# Antibody Fv substitutions against FtsZ

The target is the cell division protein FtsZ from Enterobacterales.

Target sequence: MYGTALMPRHAVVPGTMIKHKGKYWRASANLEKGLYALTPSEVTRINSDTIEVMLNQRGLPLIN

Starting Fv, numbered sequentially along each chain: VH: EVQLVESGGGLVQPGGSLRLSCAASGFTFSSYLMHWVRQAPGKGLEWVASIDIDGDYTSYADSVKGRFTISADTSKNTAYLQMNSLRAEDTAVYYCARGPDTSSDTWLGGEMDYWGQGTLVTVSS VL: DIQMTQSPSSLSASVGDRVTITCRASQSVLINNLAWYQQKPGKAPKLLIYSASTLQSGVPSRFSGSRSGTDFTLTISSLQPEDFATYYCQQLDYSFTWTFGQGTKVELK

A model of the two together, with the target as the first chain:
Amino acid sequence: MYGTALMPRHAVVPGTMIKHKGKYWRASANLEKGLYALTPSEVTRINSDTIEVMLNQRGLPLIN
Amino acid sequence: EVQLVESGGGLVQPGGSLRLSCAASGFTFSSYLMHWVRQAPGKGLEWVASIDIDGDYTSYADSVKGRFTISADTSKNTAYLQMNSLRAEDTAVYYCARGPDTSSDTWLGGEMDYWGQGTLVTVSS
Amino acid sequence: DIQMTQSPSSLSASVGDRVTITCRASQSVLINNLAWYQQKPGKAPKLLIYSASTLQSGVPSRFSGSRSGTDFTLTISSLQPEDFATYYCQQLDYSFTWTFGQGTKVELK
Repeated sequence: MYGTALMPRHAVVPGTMIKHKGKYWRASANLEKGLYALTPSEVTRINSDTIEVMLNQRGLPLIN
Repeated sequence: EVQLVESGGGLVQPGGSLRLSCAASGFTFSSYLMHWVRQAPGKGLEWVASIDIDGDYTSYADSVKGRFTISADTSKNTAYLQMNSLRAEDTAVYYCARGPDTSSDTWLGGEMDYWGQGTLVTVSS
Repeated sequence: DIQMTQSPSSLSASVGDRVTITCRASQSVLINNLAWYQQKPGKAPKLLIYSASTLQSGVPSRFSGSRSGTDFTLTISSLQPEDFATYYCQQLDYSFTWTFGQGTKVELK
């Protein structure tokens, strides 16, 4: 793991790995009412203004 | 008692339009993910469209994108499927189905626990 | 772009047989969001199993679901007369799309 950073929710693209409520999620659709994100078993819709994204080895958002 | 009742099916010519309705009762309609699933005669199930009513989000199968629109009217507890530019391959029984309660922080997402009895759409010259 | 492939497409069995139906996902995505449905002719599908292995309320305990990698299995431990039907798997992917398998028809031998 190469750390995390906060970024504006509107900038999160599908596939970005994020940290939310102590879990790691894969970002999906990003809409006005929220960012959808999924684990293998759960779905959530996040409406926070900022999102904690996981970073790759170059310090950029980790996109899977 | 959860109930879903589809209506609006019928015979339509290719290129025509129909609007299907799914009247819901027995649960808090606006809190649930709702689906349309179709089944062509003698064929399997095909997902068509979904709406997260609380999240104002819609998703569509590639086969219907740009032609079909899913919507909901929470004052009438009714979901709709507007079908435009209909083709022969759209001939099917159309079911509405209830997904998970999306009003909670997290949900499971995949299952469709209650289904209506379906409405038949026939697209034929 | 997830495909769900069920096998077999059909099978013949006798009352009391153990029946196994397999559903394979084309990719390792949202594997636990798999559901199984039973459908009888002229009727709507009925949810049997969700989250790969959780039995829906009111479904007999002879039905069970399991997962090994991208392979998901529905098992009927002792087939009953009311179990002759078509069975579908279904999953949700990370793109927020739902995909059904093509179905498996279980017929009386």

All structures and binding effects described here come from computer modelling, and none has been measured.

## VL p.Tyr94Phe

VL Tyr94, in CDR-L3, lies against target Arg26 and Leu38 and makes a backbone hydrogen bond with Ser28. The first candidate removes its hydroxyl group.

The predicted stability of the complex is essentially unchanged, so the starting Fv remains the best design so far. Phenylalanine keeps these contacts and adds target Thr39, while VH Asp56 gains a salt bridge to target Lys33. The hydroxyl appears to be dispensable.

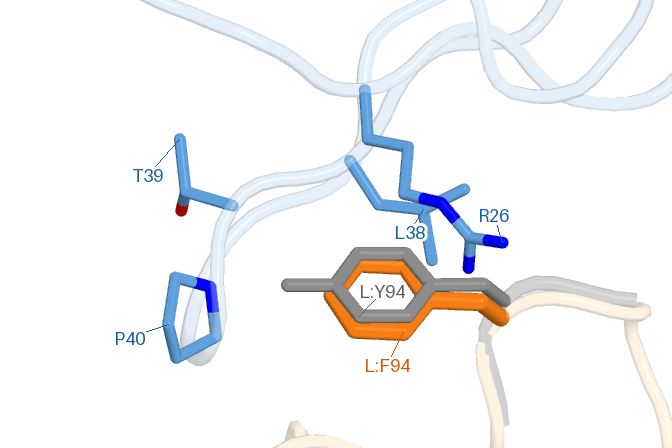
VL p.Tyr94Phe beside target Arg26, Leu38, Thr39 and Pro40, with the old side chain in gray, the new one in orange and the target's residues in blue. Only one of the repeated predictions is pictured each time, with dashes for its possible hydrogen bonds; the text counts only contacts that most of the models share.

## VH p.Gly109Tyr / VL p.Phe96Trp

VH Gly109, in CDR-H3, only grazes target Val43, whereas VL Phe96, in CDR-L3, rests on Tyr36 and Val43. Both substitutions add bulk.

The pair is predicted to destabilize the complex and is dropped. No reliable bound structure emerges, so new contacts cannot be assigned. Two larger side chains near Val43 may cause crowding, but either substitution could be responsible.

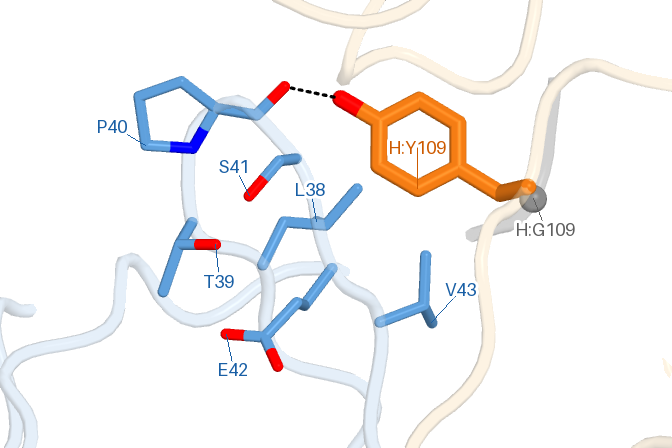
VH p.Gly109Tyr with the target stretch from Leu38 to Val43.

## VH p.Asp52Thr

VH Asp52, in CDR-H2, touches and hydrogen-bonds to target Tyr36 and forms a salt bridge with Arg45. Threonine is also polar, but is uncharged and branches close to the backbone.

A less stable complex is predicted, and aspartate stays. The modelled pose is too uncertain to interpret. The carboxylate probably matters because it serves two partners at once, and a hydroxyl cannot replace its charge pairing with arginine.

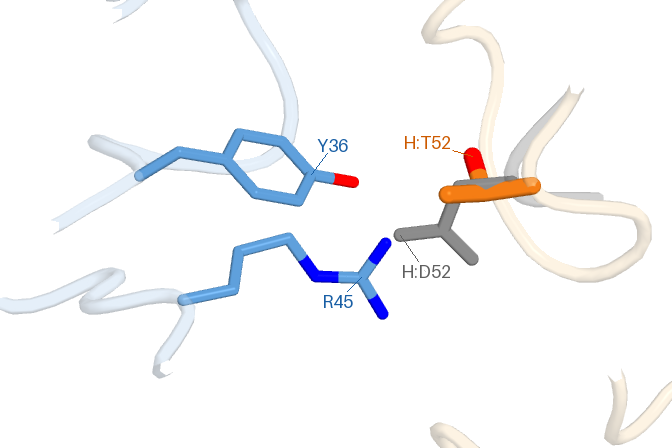
VH p.Asp52Thr near target Tyr36 and Arg45.

## VL p.Phe96Leu

This candidate replaces the ring of VL Phe96, which contacts target Tyr36 and Val43, with a smaller aliphatic side chain.

The substitution is predicted to stabilize the complex greatly, and the candidate becomes the best design so far. Leucine keeps Tyr36 and exchanges Val43 for Leu38. Its branched shape probably fits these hydrophobic strand residues better than a flat ring does. The salt bridge from VH Asp56 to target Lys33 also appears, but it accompanied VL p.Tyr94Phe without benefit and is unlikely to explain the gain alone.

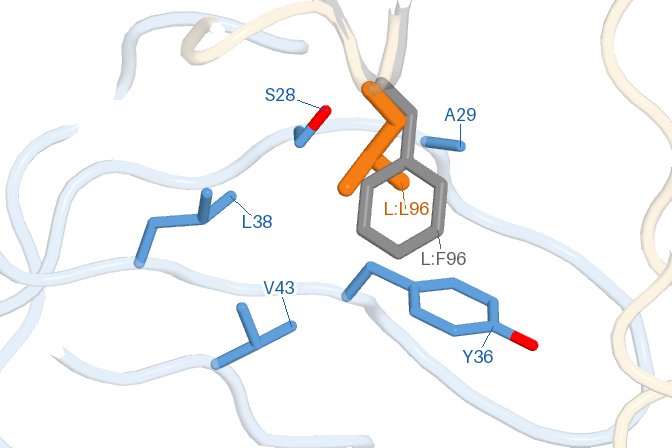
VL p.Phe96Leu among target Ser28, Ala29, Tyr36, Leu38 and Val43.

## VL p.Tyr94Asp

Here a short acidic side chain takes the place of VL Tyr94, the neighbor of target Arg26, Leu38 and Ser28.

Relative to the best design so far, this is predicted to destabilize the complex, and tyrosine is retained. Aspartate forms a salt bridge with Arg26 and keeps the backbone hydrogen bond to Ser28, but loses Leu38. The ion pair apparently does not repay the lost hydrophobic contact and the cost of drawing a charge out of water.

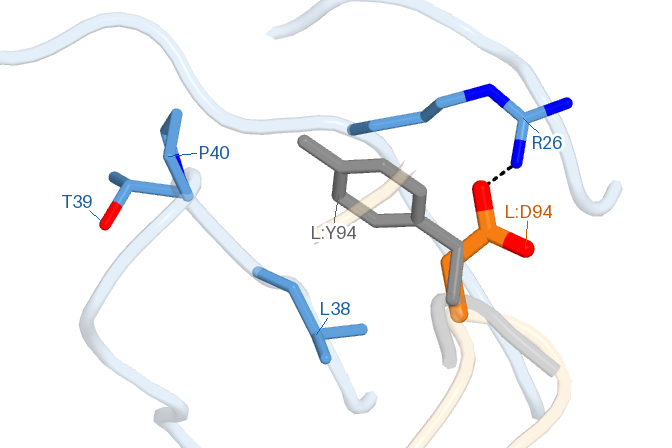
VL p.Tyr94Asp beside target Arg26, Leu38, Thr39 and Pro40.

## VH p.Thr106Val

In the best design so far, VH Thr106 of CDR-H3 leans on target Trp25 and hydrogen-bonds to Glu42. Valine has nearly the same shape, with a methyl group in place of the hydroxyl.

Predicted stability hardly moves, and the substitution is not adopted. Valine touches both Trp25 and Glu42 without the hydrogen bond. That bond may be worth little, or nonpolar contact may offset its loss.

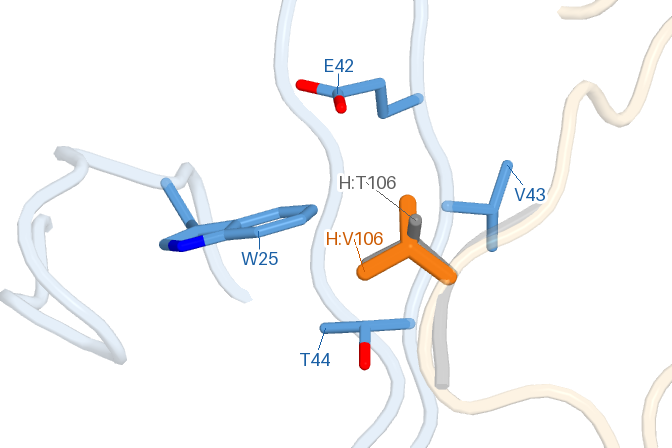
VH p.Thr106Val with target Trp25, Glu42, Val43 and Thr44.

## VL p.Tyr94Met / VL p.Ser95Tyr

This candidate moves the aromatic ring one position along CDR-L3. VL Tyr94 spans target Arg26 and Leu38 and hydrogen-bonds to Ser28, which VL Ser95 merely brushes.

Together the substitutions are predicted to destabilize the complex severely, and neither is kept. VL Met94 still reaches Arg26 and Leu38, and VL Tyr95 meets Arg26, but the backbone hydrogen bond to Ser28 is gone. A shift in the loop could explain this, although the effects of the two substitutions cannot be separated.

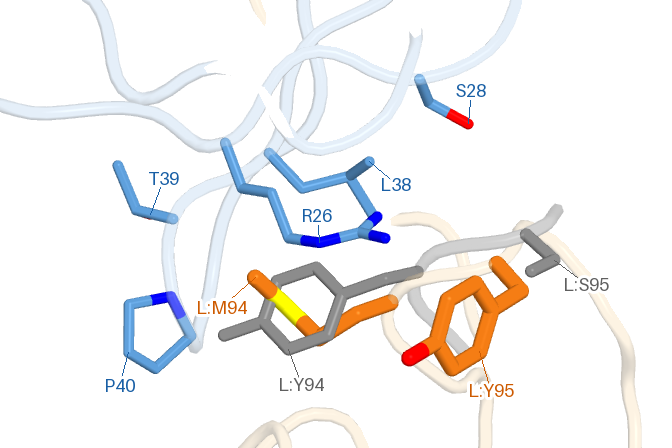
VL p.Tyr94Met / VL p.Ser95Tyr near target Arg26, Ser28, Leu38, Thr39 and Pro40.

## VH p.Asp54Leu / VL p.Ser95Asp

VH Asp54, in CDR-H2, forms a salt bridge with target Arg45, and VL Ser95 has only its glancing contact with Ser28. The candidate removes a negative charge from one chain and adds one to the other.

The complex is predicted to be much more stable, making this the best design so far. VH Leu54 only skims target Lys33 and Arg45, VL Asp95 remains marginal to Ser28, and VH Thr102 gains a backbone hydrogen bond with Arg45.

These contacts do not readily explain so large an effect. Since VH Asp52 already pairs with Arg45, a second carboxylate may be unnecessary, but neither substitution can be credited on its own.

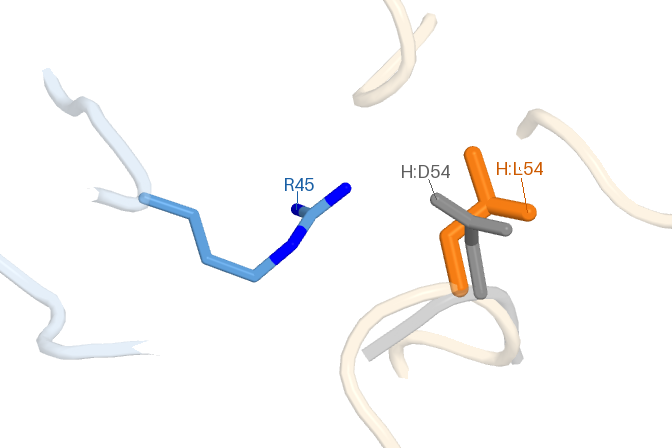
VH p.Asp54Leu next to target Arg45.

## VL p.Leu96Tyr

VL Leu96 sits against target Tyr36 and Leu38. Tyrosine returns a ring to this position, now bearing a hydroxyl.

A large destabilization is predicted, so leucine stays. Tyrosine contacts Tyr36 and Val43 and misses Leu38, just as the original phenylalanine did. The repeated pattern suggests that an aromatic ring cannot settle where leucine does.

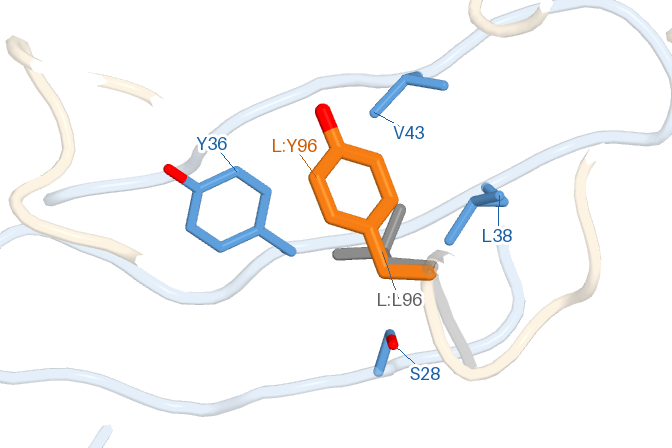
VL p.Leu96Tyr among target Ser28, Tyr36, Leu38 and Val43.

## VH p.Asp56Pro / VH p.Tyr57Thr

In CDR-H2, VH Asp56 lies along target Lys33 and forms a salt bridge with it, while VH Tyr57 covers Ala29, Leu31 and Tyr36.

The double substitution is predicted to destabilize the complex strongly and is discarded. Modelling yields no trustworthy pose. Proline removes a charge and restricts the backbone, and threonine offers much less hydrophobic surface, so either or both could account for the loss.

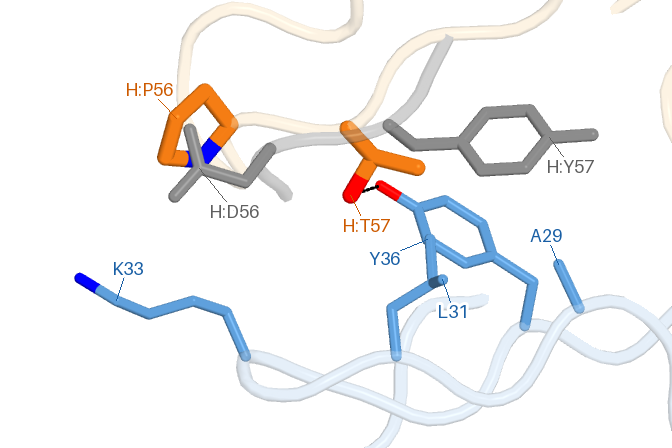
VH p.Asp56Pro / VH p.Tyr57Thr with target Ala29, Leu31, Lys33 and Tyr36.

## VH p.Tyr57Leu

This time VH Tyr57 alone is changed, placing an aliphatic side chain at the patch formed by target Ala29, Leu31 and Tyr36.

The substitution is predicted to stabilize the complex, and it is carried forward in the best design so far. Leucine gives up Ala29 but keeps Leu31 and Tyr36, and VL Leu96 gains contact with target Ser28. A more compact side chain may let the neighboring loops seat more comfortably against the strands.

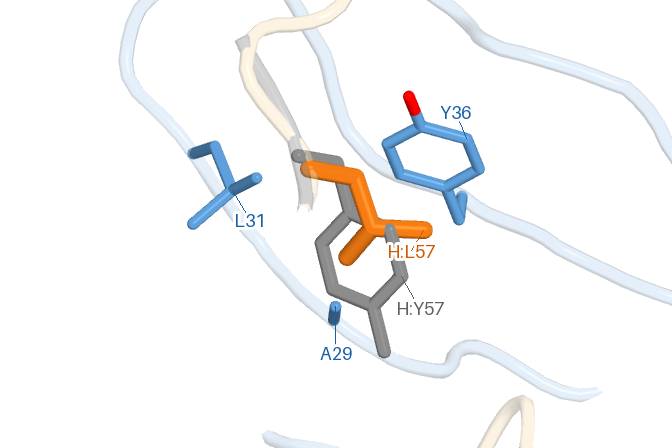
VH p.Tyr57Leu facing target Ala29, Leu31 and Tyr36.

## VL p.Ile31Val

VL Ile31, in CDR-L1, touches Pro40 in a loop of the target. Valine is shorter by one carbon.

The prediction is effectively neutral, and isoleucine remains. Valine preserves the Pro40 contact, and VH Asp105 gains a packing contact with target Lys21. The extra carbon of isoleucine seems to contribute little.

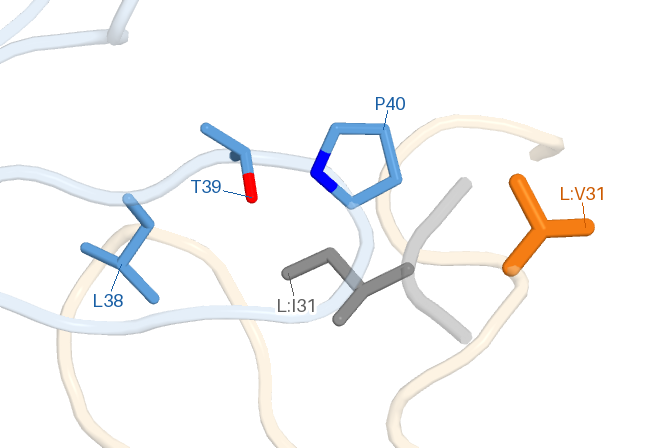
VL p.Ile31Val beside target Leu38, Thr39 and Pro40.

## VH p.Leu57Trp

VH Leu57 nestles against target Leu31 and Tyr36. Tryptophan brings a much larger, rigid ring system to the same place.

This candidate is predicted to destabilize the complex and is set aside. Tryptophan touches the same two residues, so the contacts alone do not explain the difference. With leucine also preferred to tyrosine, the patch appears to favor moderate size over aromatic bulk.

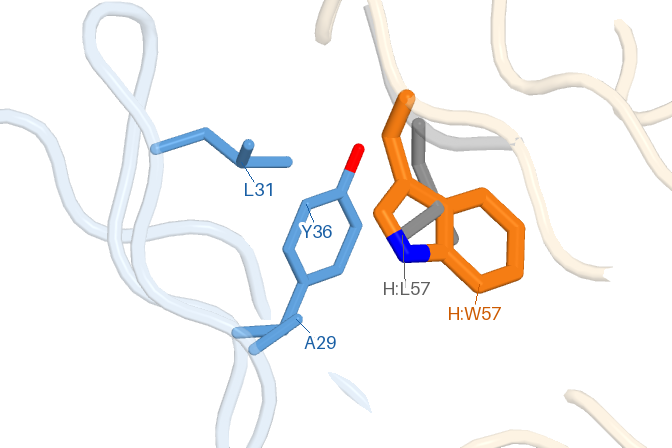
VH p.Leu57Trp facing target Ala29, Leu31 and Tyr36.

## VH p.Leu54Asp / VL p.Ile31Trp

VH Leu54 lies at the fringe of target Lys33 and Arg45, and VL Ile31 contacts Pro40. The candidate restores the original aspartate at the first site and enlarges the second.

Predicted stability falls, and the best design so far stands. VH Asp54 recovers its salt bridge to Arg45, and VL Trp31 spreads over target Leu38, Thr39 and Pro40. However, VH Asp52 loses both its Arg45 salt bridge and its packing with Tyr36, and VH Thr102 loses its backbone hydrogen bond with Arg45. The two aspartates may compete for the arginine, or the tryptophan may shift the whole Fv.

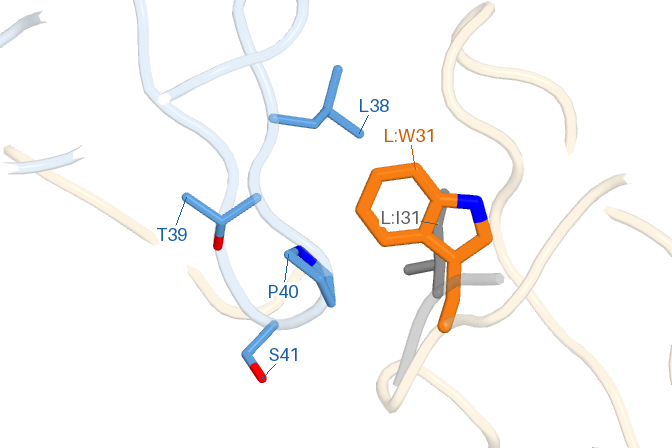
VL p.Ile31Trp with target Leu38, Thr39, Pro40 and Ser41.

## VL p.Leu96Pro

VL Leu96 now contacts target Ser28, Tyr36 and Leu38. Proline is also nonpolar, but is shorter and constrains the backbone.

The substitution is predicted to destabilize the complex sharply and is not kept. Proline touches only target Ala29, and the interface rearranges. VH Leu57 picks up target Lys33, Gly34 and Arg45, while VH Asp52 no longer packs with Tyr36. VL Asn32 loses its backbone hydrogen bond to target Pro40, and VL Leu92 loses Leu38. Such widespread changes suggest that VL Leu96 helps position the whole Fv.

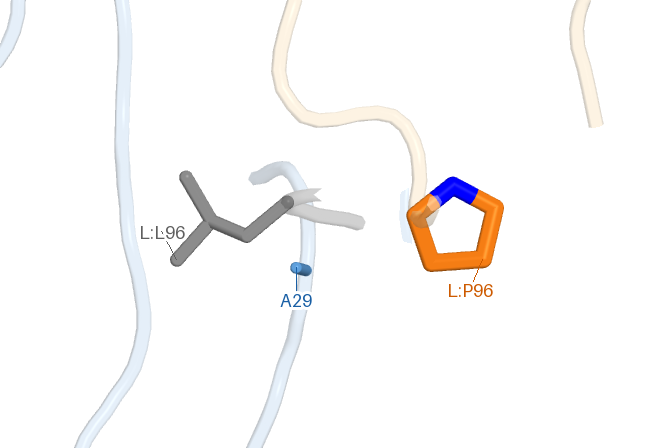
VL p.Leu96Pro near target Ala29, with the old binder superimposed on the new pose.

## VH p.Leu108Ile

VH Leu108, in CDR-H3, makes only faint contact with target Ser41. Isoleucine is the same size but branches differently.

No appreciable change in stability is predicted, and leucine is retained. Isoleucine is just as peripheral to Ser41, which probably leaves the target little chance to distinguish the isomers.

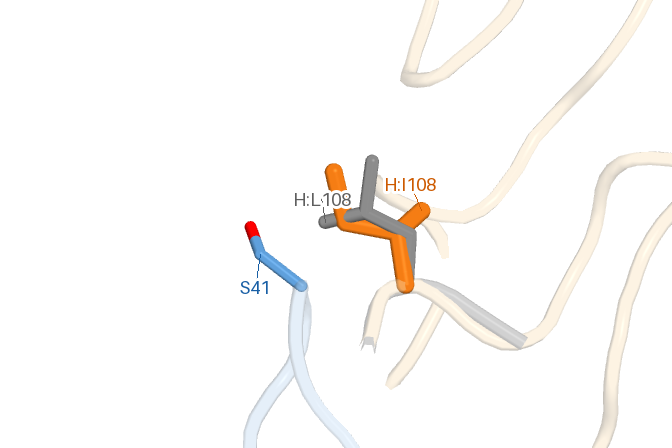
VH p.Leu108Ile next to target Ser41.

## The resulting design

The best design overall carries VH p.Asp54Leu / VH p.Tyr57Leu / VL p.Ser95Asp / VL p.Phe96Leu. It is predicted to form a far more stable complex than the starting Fv, and its interface is modelled with confidence.

Final sequence: VH: EVQLVESGGGLVQPGGSLRLSCAASGFTFSSYLMHWVRQAPGKGLEWVASIDILGDLTSYADSVKGRFTISADTSKNTAYLQMNSLRAEDTAVYYCARGPDTSSDTWLGGEMDYWGQGTLVTVSS VL: DIQMTQSPSSLSASVGDRVTITCRASQSVLINNLAWYQQKPGKAPKLLIYSASTLQSGVPSRFSGSRSGTDFTLTISSLQPEDFATYYCQQLDYDLTWTFGQGTKVELK

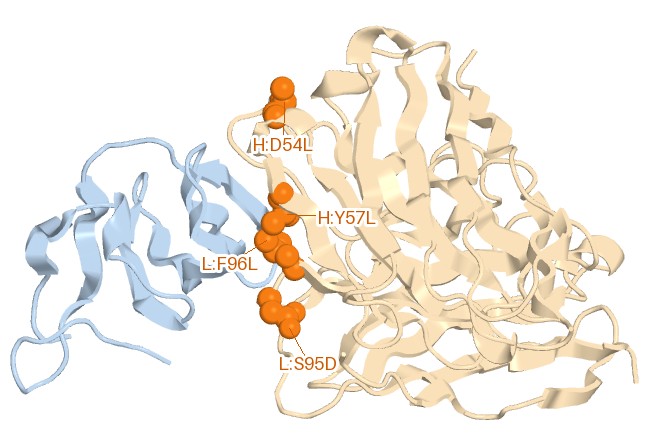
The whole final complex, with the target in pale blue, the binder in pale orange and the side chains that differ from the start as orange spheres.

## What the predictions favor against FtsZ

The clearest preference is for medium-sized aliphatic side chains on the strand surface around target Tyr36. Leucine is favored at VL position 96, where it reaches Leu38, and at VH position 57, where it meets Leu31. At VL position 94, an aromatic ring spanning target Arg26 and Leu38 does well with or without a hydroxyl.

Among polar contacts, the predictions favor aspartate at VH position 52, engaging target Tyr36 and Arg45. VH Leu54 and VL Asp95 are favored as a pair, with their separate contributions unresolved. VH Asp56 and Asp105 form salt bridges with target Lys33 and Lys21, VH Trp107 covers Tyr36 and Val43 to Arg45, and VL Asn32 hydrogen-bonds to the Pro40 backbone. None of these four was varied alone, so their importance is inferred from the modelled structure.

Conservative substitutions at VH positions 106 and 108 and VL position 31 make little predicted difference. The predictions argue against aromatic rings at VH position 57 and VL position 96, proline at VL position 96, threonine in place of VH Asp52, and trading the hydrophobic contact of VL Tyr94 for a salt bridge.